# Reading a Binding Surface: A Nanobody Against a DsrE Family Protein

The patch of target covered here is mixed in character. A strand and its neighboring loops offer greasy side chains, several prolines and exposed backbone, while glutamates from nearby helices and the strand give the area a negative charge. A good partner must satisfy both features at once.

The target is a DsrE family protein from *Listeria*, possibly one domain of a longer chain. The binder is a nanobody, a single antibody domain that makes contact mainly through three loops, CDR1 to CDR3. All structures and outcomes below are computed, not measured in a laboratory.

Target sequence: MNILLHINDAERFPMLRSNIKNLTKAEFDGTITVVANGGAVKKYYEEDERKFLEAFAERVEFIACCNSLAANHLYAEDLPPMIEIVPNGILEVVERQAEGYGYIKV

Starting binder sequence: QVQLQESGGGLVQPGGSLRLSCAASGSDVSSSDVGWYRQAPGKQREPVAISLRRGYTIYAEPVKGRFTISRDNAQNKVYLQMNSLKPEDTAVYYCWLRGKYVTGNSWGQGTQVTVSS

Folding the sequences together gives this model.
């Protein structure tokens, strides 16, 4: 089973962290993929979030929308290396759903 | 330690072509985001072409249709084919690599490209 967590709002990042932690505590053995759009991509650059991102880097696929990075004046060269970049986060979400991912709006 | 060495820069007339090469060691190009950035005098370094490890390519608007980024995974190299060069393309071009298994970004020392009549 493949889960796609879609987050647009930076303010929802605490809920994203909780969702990921709860899935791992439930011993969910499928894939966990996060797609961040809009302002949520800013959280990937925050020092307070770095420990969480590093702790889950092997378990969770963290994705940033390049268009959202550009809109927020954020640069790929400053993005933590475990974060994947895709050109368009909305298209990534659609493509993952077509591959059978379960979609969860955070 | 990741090391990147650029080559292929030089002086060329407007409308000409150049092919930049970047030899990587210490990390696999095949598992990395790679790209080319440039810095013109008095300006900040800016992205030109990025090849993401998932197979996507992203070009800056001024170079779309003129520049092509490519990889040679067997030789661990990245290339930038630059066609229809313009004076505004004059800059130092830097190879860039962001490896999933490597901390931080890696940069080459740069190669000068000058487009002048």
């Amino acid at each position: 089973m493949n889960i796609l967590l879609h987050i647009n709002d930076a303010e929802r990042f605490p809920m994203l962290r909780s969702n990921i932690k709860n899935l791992t505590k439930a011993e969910f053995d499928g894939t966990i993929t996060v797609v961040a759009n809009g302002g949520a991509v800013k959280k990937y650059y925050e020092e307070d979030e770095r420990k969480f991102l590093e702790a889950f880097a092997e378990r969770v696929e963290f994705i940033a929308c390049c268009n959202s990075l550009a809109a927020n004046h954020l640069y790929a060269e400053d993005l933590p290396p475990m974060i994947e970049i895709v050109p368009n986060g909305i298209l990534e979400v659609v493509e993952r759903q077509a591959e059978g991912y379960g979609y969860i709006k955070v | 330690q990741v090391q990147l060495q650029e080559s292929g820069g030089g002086l060329v007339q407007p409308g000409g072509s150049l092919r930049l090469s970047c030899a990587a060691s210490g990390s696999d190009v095949s598992s990395s985001d790679v790209g080319w950035y440039r810095q013109a005098p008095g300006k900040q370094r800016e992205p030109v072409a990025i090849s993401l490890r998932r197979g996507y390519t992203i070009y800056a608007e001024p170079v779309k249709g003129r520049f092509t980024i490519s990889r040679d995974n067997a030789q661990n190299k990245v290339y930038l084919q630059m066609n229809s060069l313009k004076p505004e393309d004059t800059a130092v071009y830097y190879c860039w690599l962001r490896g999933k298994y490597v901390t931080g970004n890696s940069w080459g020392q740069g190669t000068q490209v000058t487009v002048s009549s």

Residues are numbered sequentially along each chain, not by an antibody scheme. In the starting model, the binder's CDR2 supplies L52 against the target's I85, R53 and R54 near the acids E84 and E92, Y56 against V86 and P87, and I58 against C66. From CDR3, W96 lies on A76 and E77, the side chain of R98 hydrogen-bonds to the backbone of P80, P81 and I83, and N105 does the same with the backbone of E77. Framework residue Y37 also meets E77.

Each round applies its substitutions to the template, the best design so far.

## 1. S31T + Y101W

S31 sits in CDR1 and Y101 in CDR3. In the template, neither has a steady contact with the target.

S31T + Y101W: no real change in predicted binding. The template stays as it was. T31 still touches nothing steadily, and W101 only grazes the target's E58. With so little contact before or after, a neutral result is unsurprising.

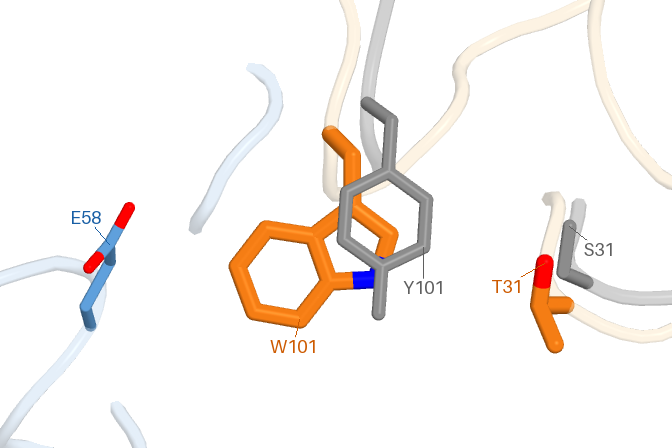
Y101W and S31T beside the target's E58, with the old side chains in gray, the new ones in orange and the target in blue. Only one of the repeated predictions is pictured each time, with dashes for its possible hydrogen bonds; the text counts only contacts that most of the models share.

## 2. L52Y + N105D

L52, in CDR2, rests on the target's I85. N105, in CDR3, hydrogen-bonds through its side chain to the backbone of E77 and lies against that residue.

For L52Y + N105D, the model expects binding to fall, so the template is kept. It cannot place either new side chain with confidence. One likely factor is charge, since D105 would bring a negative group close to the target's negative E77.

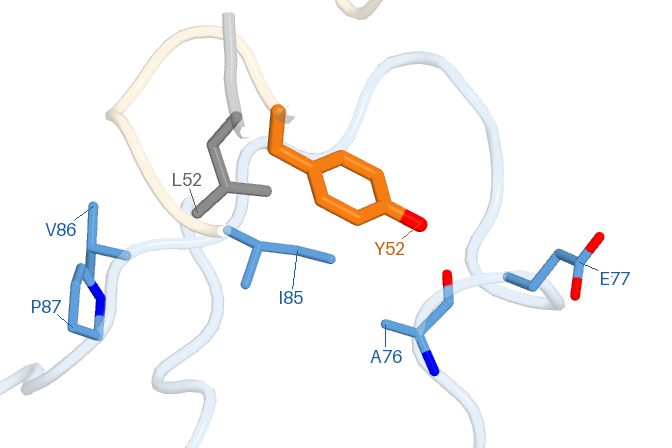
L52Y near the target's A76, E77, I85, V86 and P87.

## 3. L52Y + G104F

L52 again gives up its place on the target's I85, this time alongside G104, a CDR3 glycine that makes only slight contact with P81.

L52Y + G104F renders the binder less potent at binding the target, by the model's prediction. The template is unchanged. Neither aromatic residue settles into a reliable position. Tyrosine is larger and more polar than leucine, which may suit the greasy surface around I85 poorly, though G104F could share the blame.

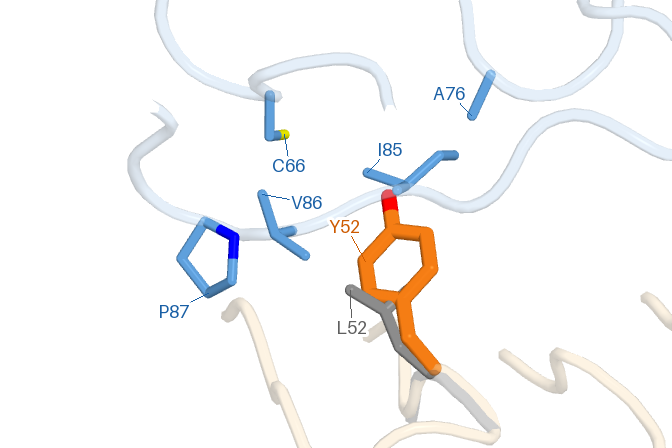
L52Y, laid onto the earlier design's pose, near the target's C66, A76, I85, V86 and P87.

## 4. R53N + R98K

R53, in CDR2, forms a salt bridge with the target's E84, and its side chain hydrogen-bonds to the backbone of P81. R98, in CDR3, packs against P81 and hydrogen-bonds to the backbone of P80, P81 and I83.

Once R53N + R98K is made, the binder is predicted to grip the target more loosely than the template does, and the template stands. The modelled positions of N53 and K98 are too uncertain to interpret. Asparagine is neutral, so the salt bridge to E84 cannot survive, which probably contributes.

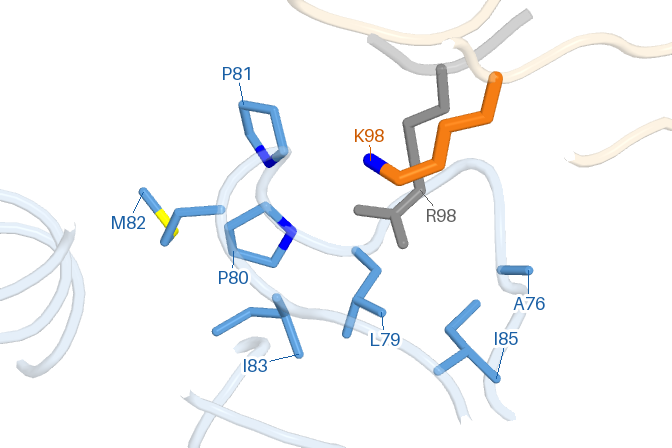
R98K near the target's A76, L79, P80, P81, M82, I83 and I85.

## 5. I58V + W96R

I58, in CDR2, packs against the target's C66. W96, in CDR3, spreads over A76 and E77.

The I58V + W96R variant of the binder is predicted to lose affinity, and it is not carried forward. No dependable contacts emerge for V58 or R96. R96 could in principle attract E77, but that apparently does not make up for losing tryptophan's broad aromatic surface.

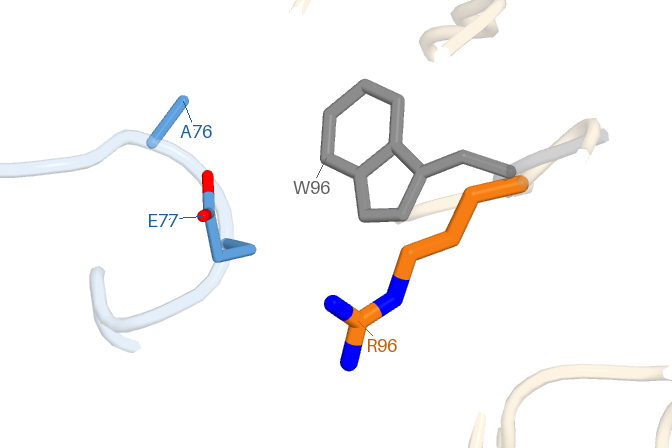
W96R, laid onto the earlier design's pose, near the target's A76 and E77.

## 6. R53W + R98K

The same two arginines change as in round 4. R53 again gives up its pairing with the target's E84, now for tryptophan, and R98 its hydrogen bonds to the loop backbone, again for lysine.

R53W + R98K: a worse binder, according to the prediction. The template remains. The model is unsure where W53 and K98 would sit. Tryptophan, like asparagine, carries no charge to pair with E84, a plausible cost in both rounds.

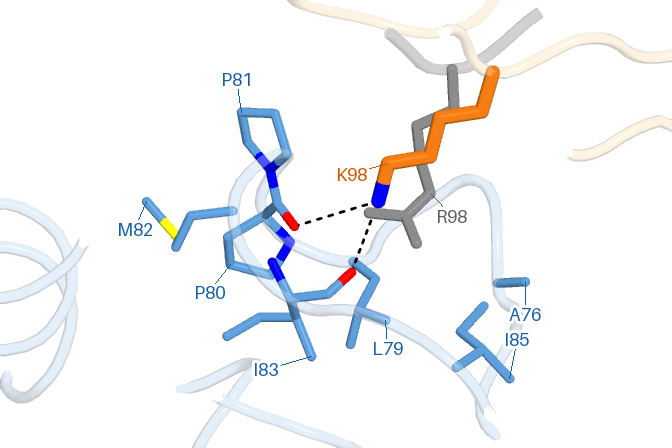
R98K, here modelled alongside R53W, near the target's A76, L79, P80, P81, M82, I83 and I85.

## 7. R54F + Y56W

R54, in CDR2, packs on the target's E84 and forms a salt bridge with E92, although the target's R96, of like charge, is close by. Y56, two positions along, packs on V86 and P87.

For R54F + Y56W, the model expects binding to fall, and the template is retained. Neither F54 nor W56 gets a trustworthy placement. Phenylalanine cannot form a salt bridge, so the lost attraction to E92 probably outweighs any relief from R96.

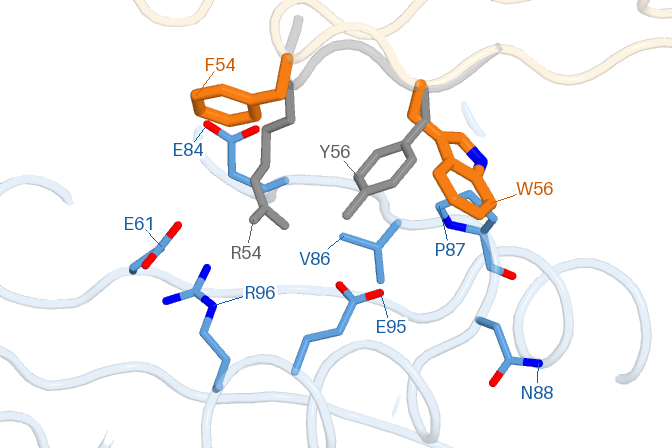
R54F and Y56W, laid onto the earlier design's pose, near the target's E61, E84, V86, P87, N88, E95 and R96.

## 8. I58S + T103L

I58 packs on the target's C66. T103, in CDR3, makes only marginal contact with P81.

I58S + T103L renders the binder less potent at binding the target, again as a prediction, and the template holds its place. S58 and L103 both lack a clear modelled position. The contacts alone do not explain the drop or show which substitution matters more.

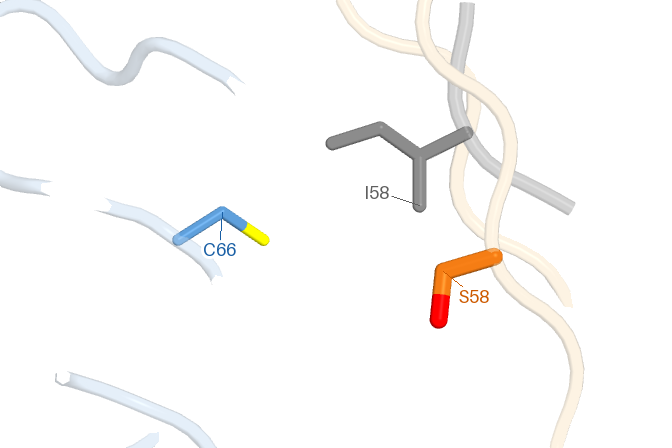
I58S near the target's C66.

## 9. W96R + R98M

Two CDR3 contacts change together: W96, which covers the target's A76 and E77, and R98, whose side chain hydrogen-bonds to the backbone of P80, P81 and I83.

Once W96R + R98M is made, the binder is expected to grip the target more loosely than the template does. The template carries on. Where R96 and M98 would end up is unclear. Methionine is greasy but cannot replace arginine's side-chain hydrogen bonds, a likely part of the loss.

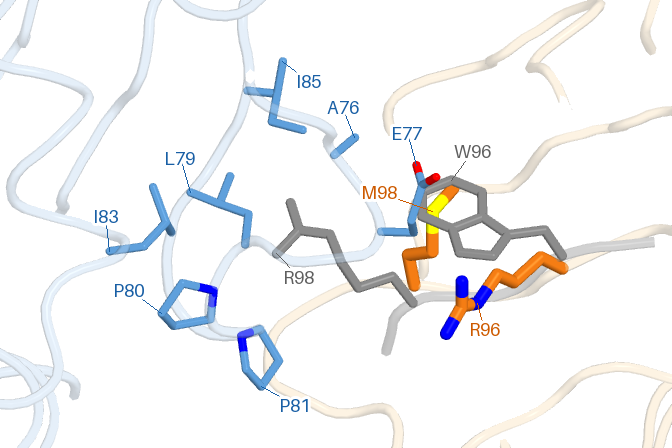
R98M and W96R, laid onto the earlier design's pose, near the target's A76, E77, L79, P80, P81, I83 and I85.

## 10. L52V + V102F

L52 packs on the target's I85, while V102, in CDR3, makes a faint contact with P81.

The L52V + V102F variant of the binder loses affinity in the model's estimate, so the template does not change. Neither replacement is positioned convincingly. Valine is greasy like leucine but shorter, so it may cover I85 less well. The much bulkier F102 may matter too.

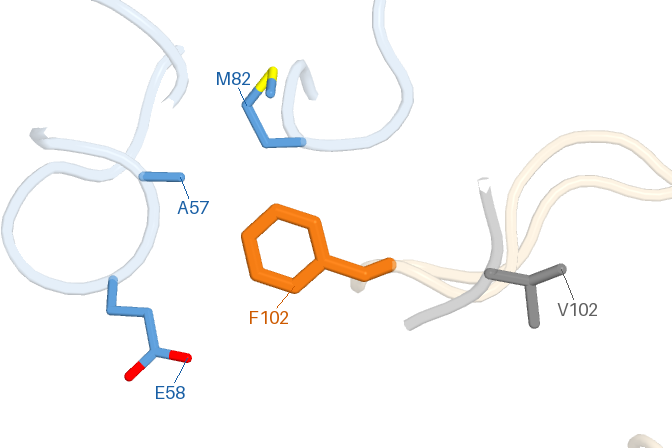
V102F near the target's A57, E58 and M82.

## 11. R98E + G104N

R98 holds the backbone of the target's P80, P81 and I83 through its side chain. G104 lies at the fringe of P81.

R98E + G104N: a worse binder, as predicted, and the template is kept. The model commits to no arrangement for E98 or N104. Glutamate reverses the charge at position 98, a probable handicap beside a surface already rich in glutamates.

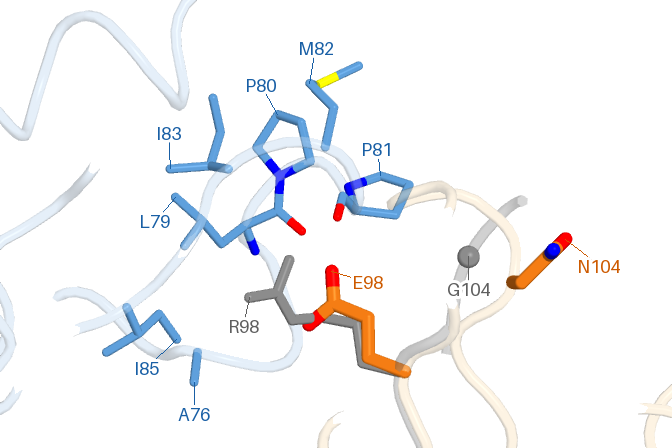
R98E and G104N, laid onto the earlier design's pose, near the target's A76, L79, P80, P81, M82, I83 and I85.

## 12. I58E + R98H

I58 packs on the target's C66. R98 packs on P81 and hydrogen-bonds to the backbone of P80, P81 and I83.

For I58E + R98H, the model expects binding to rise, and both substitutions are carried forward. E58 has no steady contact. H98 packs on L79, P81 and I85, and its side chain hydrogen-bonds to the backbone of I83. Elsewhere, L52 gains packing on V86, and K100 gains hydrogen bonds to the backbone of A57 and P81. Histidine's compact aromatic ring can both pack and hydrogen-bond, which may help here, but the two substitutions are not tested apart.

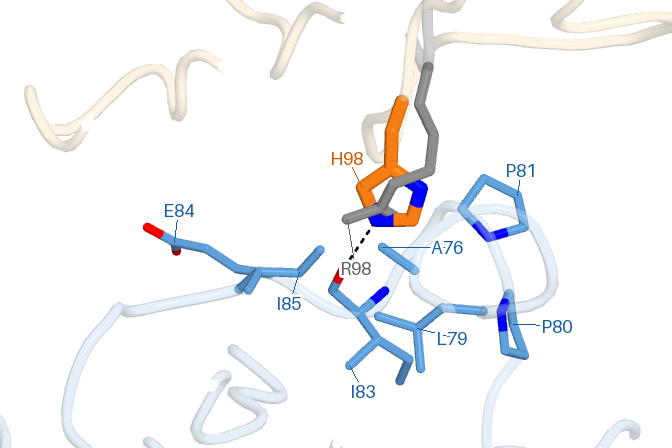
R98H near the target's A76, L79, P80, P81, I83, E84 and I85.

## 13. Y56F + N105P

In the new template, Y56 packs on the target's P87, and N105 no longer has a steady contact.

Y56F + N105P renders the binder far more potent at binding the target, the model predicts, and both substitutions join the template. F56 still packs on P87, and P105 touches nothing steadily. The gains come from an unchanged framework residue, R45, which packs on Y75, hydrogen-bonds to it through its own backbone, and forms a salt bridge with E77. Some contacts disappear: Y37's hydrogen bond to E77, K100's to the backbone of A57, and W107's packing on E77. The new charge pairing at R45 may outweigh these losses, but the contacts do not show how the substitutions bring it about.

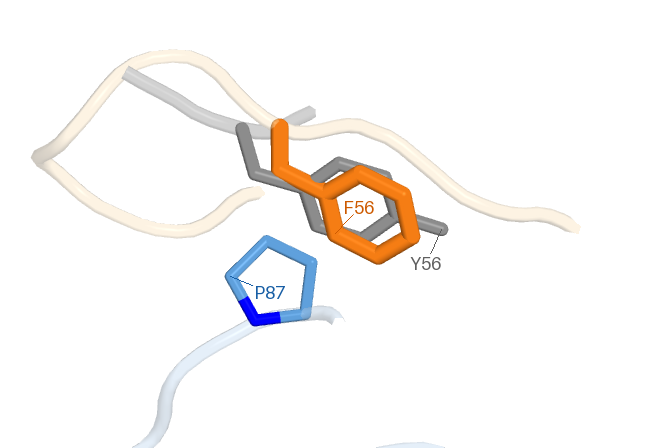
Y56F near the target's P87.

## 14. F56Y + K100N

F56 packs on the target's P87. K100, in CDR3, forms a salt bridge with E58, and its backbone hydrogen-bonds with that of P81.

Once F56Y + K100N is made, the binder is predicted to grip the target far more loosely than the template does, so the template is kept. Y56 and N100 have no settled position in the model. Asparagine lacks lysine's positive charge, so losing the attraction to E58 is a likely contributor.

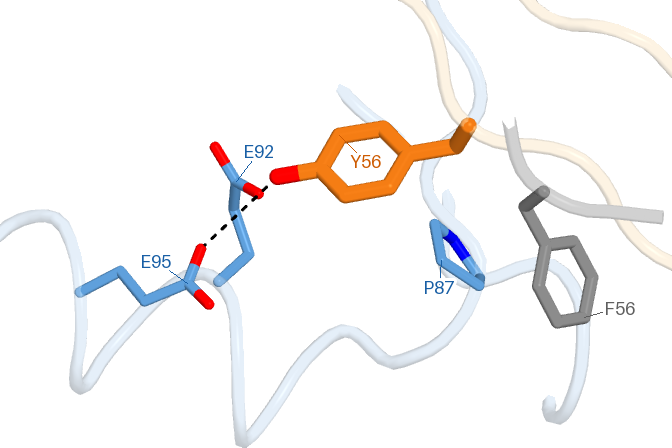
F56Y near the target's P87, E92 and E95.

## 15. W96N + H98M

W96 covers the target's A76 and E77. H98 packs on L79, P81 and I85, with side-chain hydrogen bonds to the backbone of L79 and I83.

The W96N + H98M variant of the binder loses a great deal of affinity, by prediction, and the template stays. The placement of both new residues is doubtful. Asparagine is far smaller than tryptophan and has no aromatic ring, so it probably leaves A76 and E77 poorly covered.

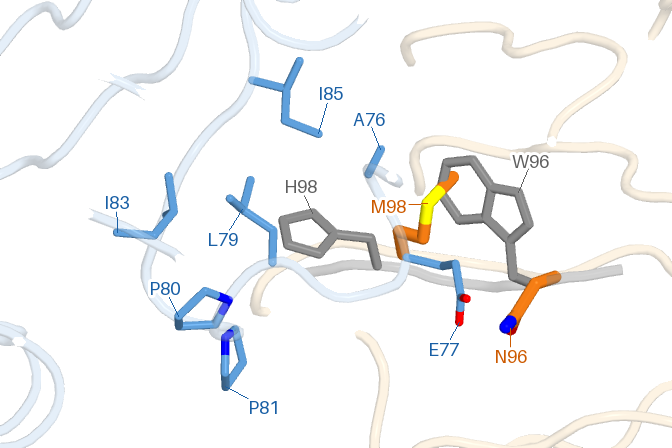
H98M and W96N near the target's A76, E77, L79, P80, P81, I83 and I85.

## 16. L52Y + H98Y

L52 now packs on the target's I85, V86 and P87. H98 keeps its packing and its hydrogen bonds to the loop backbone.

L52Y + H98Y: a much worse binder, the model predicts, and the template is not replaced. It finds no firm position for either tyrosine. Both are bulkier than the residues they replace, which may disturb a close fit.

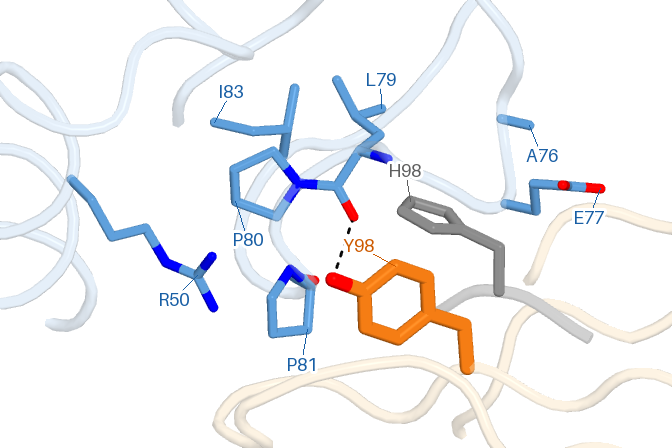
H98Y near the target's R50, A76, E77, L79, P80, P81 and I83.

## The Best Design

The best design overall is the template from round 13, which carries Y56F, I58E, R98H and N105P. It is predicted to bind far better than the starting design, and the model has moderate confidence in its interface.

Final binder sequence: QVQLQESGGGLVQPGGSLRLSCAASGSDVSSSDVGWYRQAPGKQREPVAISLRRGFTEYAEPVKGRFTISRDNAQNKVYLQMNSLKPEDTAVYYCWLHGKYVTGPSWGQGTQVTVSS

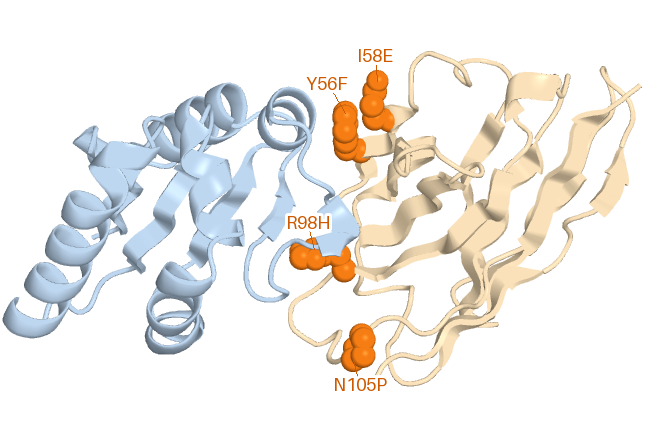
The whole final complex, with the target in pale blue, the binder in pale orange and the side chains that differ from the start as orange spheres.

## What This Target Wants from a Binder

The predictions favor a greasy center ringed by positive charge. Position 52 calls for leucine: tyrosine and valine both accompany losses. Position 96 calls for tryptophan over A76 and E77, since neither arginine nor asparagine serves in its place. Position 56 accepts an aromatic residue against P87, with phenylalanine in the best design.

Position 98 favors histidine, which packs on the greasy residues and hydrogen-bonds to the loop backbone. Lysine, methionine, glutamate and tyrosine all appear in weaker predicted binders.

Around this center, the target's glutamates favor basic partners: R45 for E77 and D78, R54 for E84 and E92, and K100 for E58. Replacing R54 or K100 with a neutral residue goes with a predicted loss, while R45 is never varied. Arginine at position 53 also looks worth keeping, although its contacts are prominent only in the starting model.

What to avoid is added negative charge near E77 or at position 98, and extra bulk at positions 52, 102 and 104. Position 58 is a useful caution: valine and serine accompany losses there, yet glutamate, which touches nothing steadily, belongs to the best design. Because every round pairs two substitutions, these lessons describe combinations, and the share owed to each residue remains uncertain.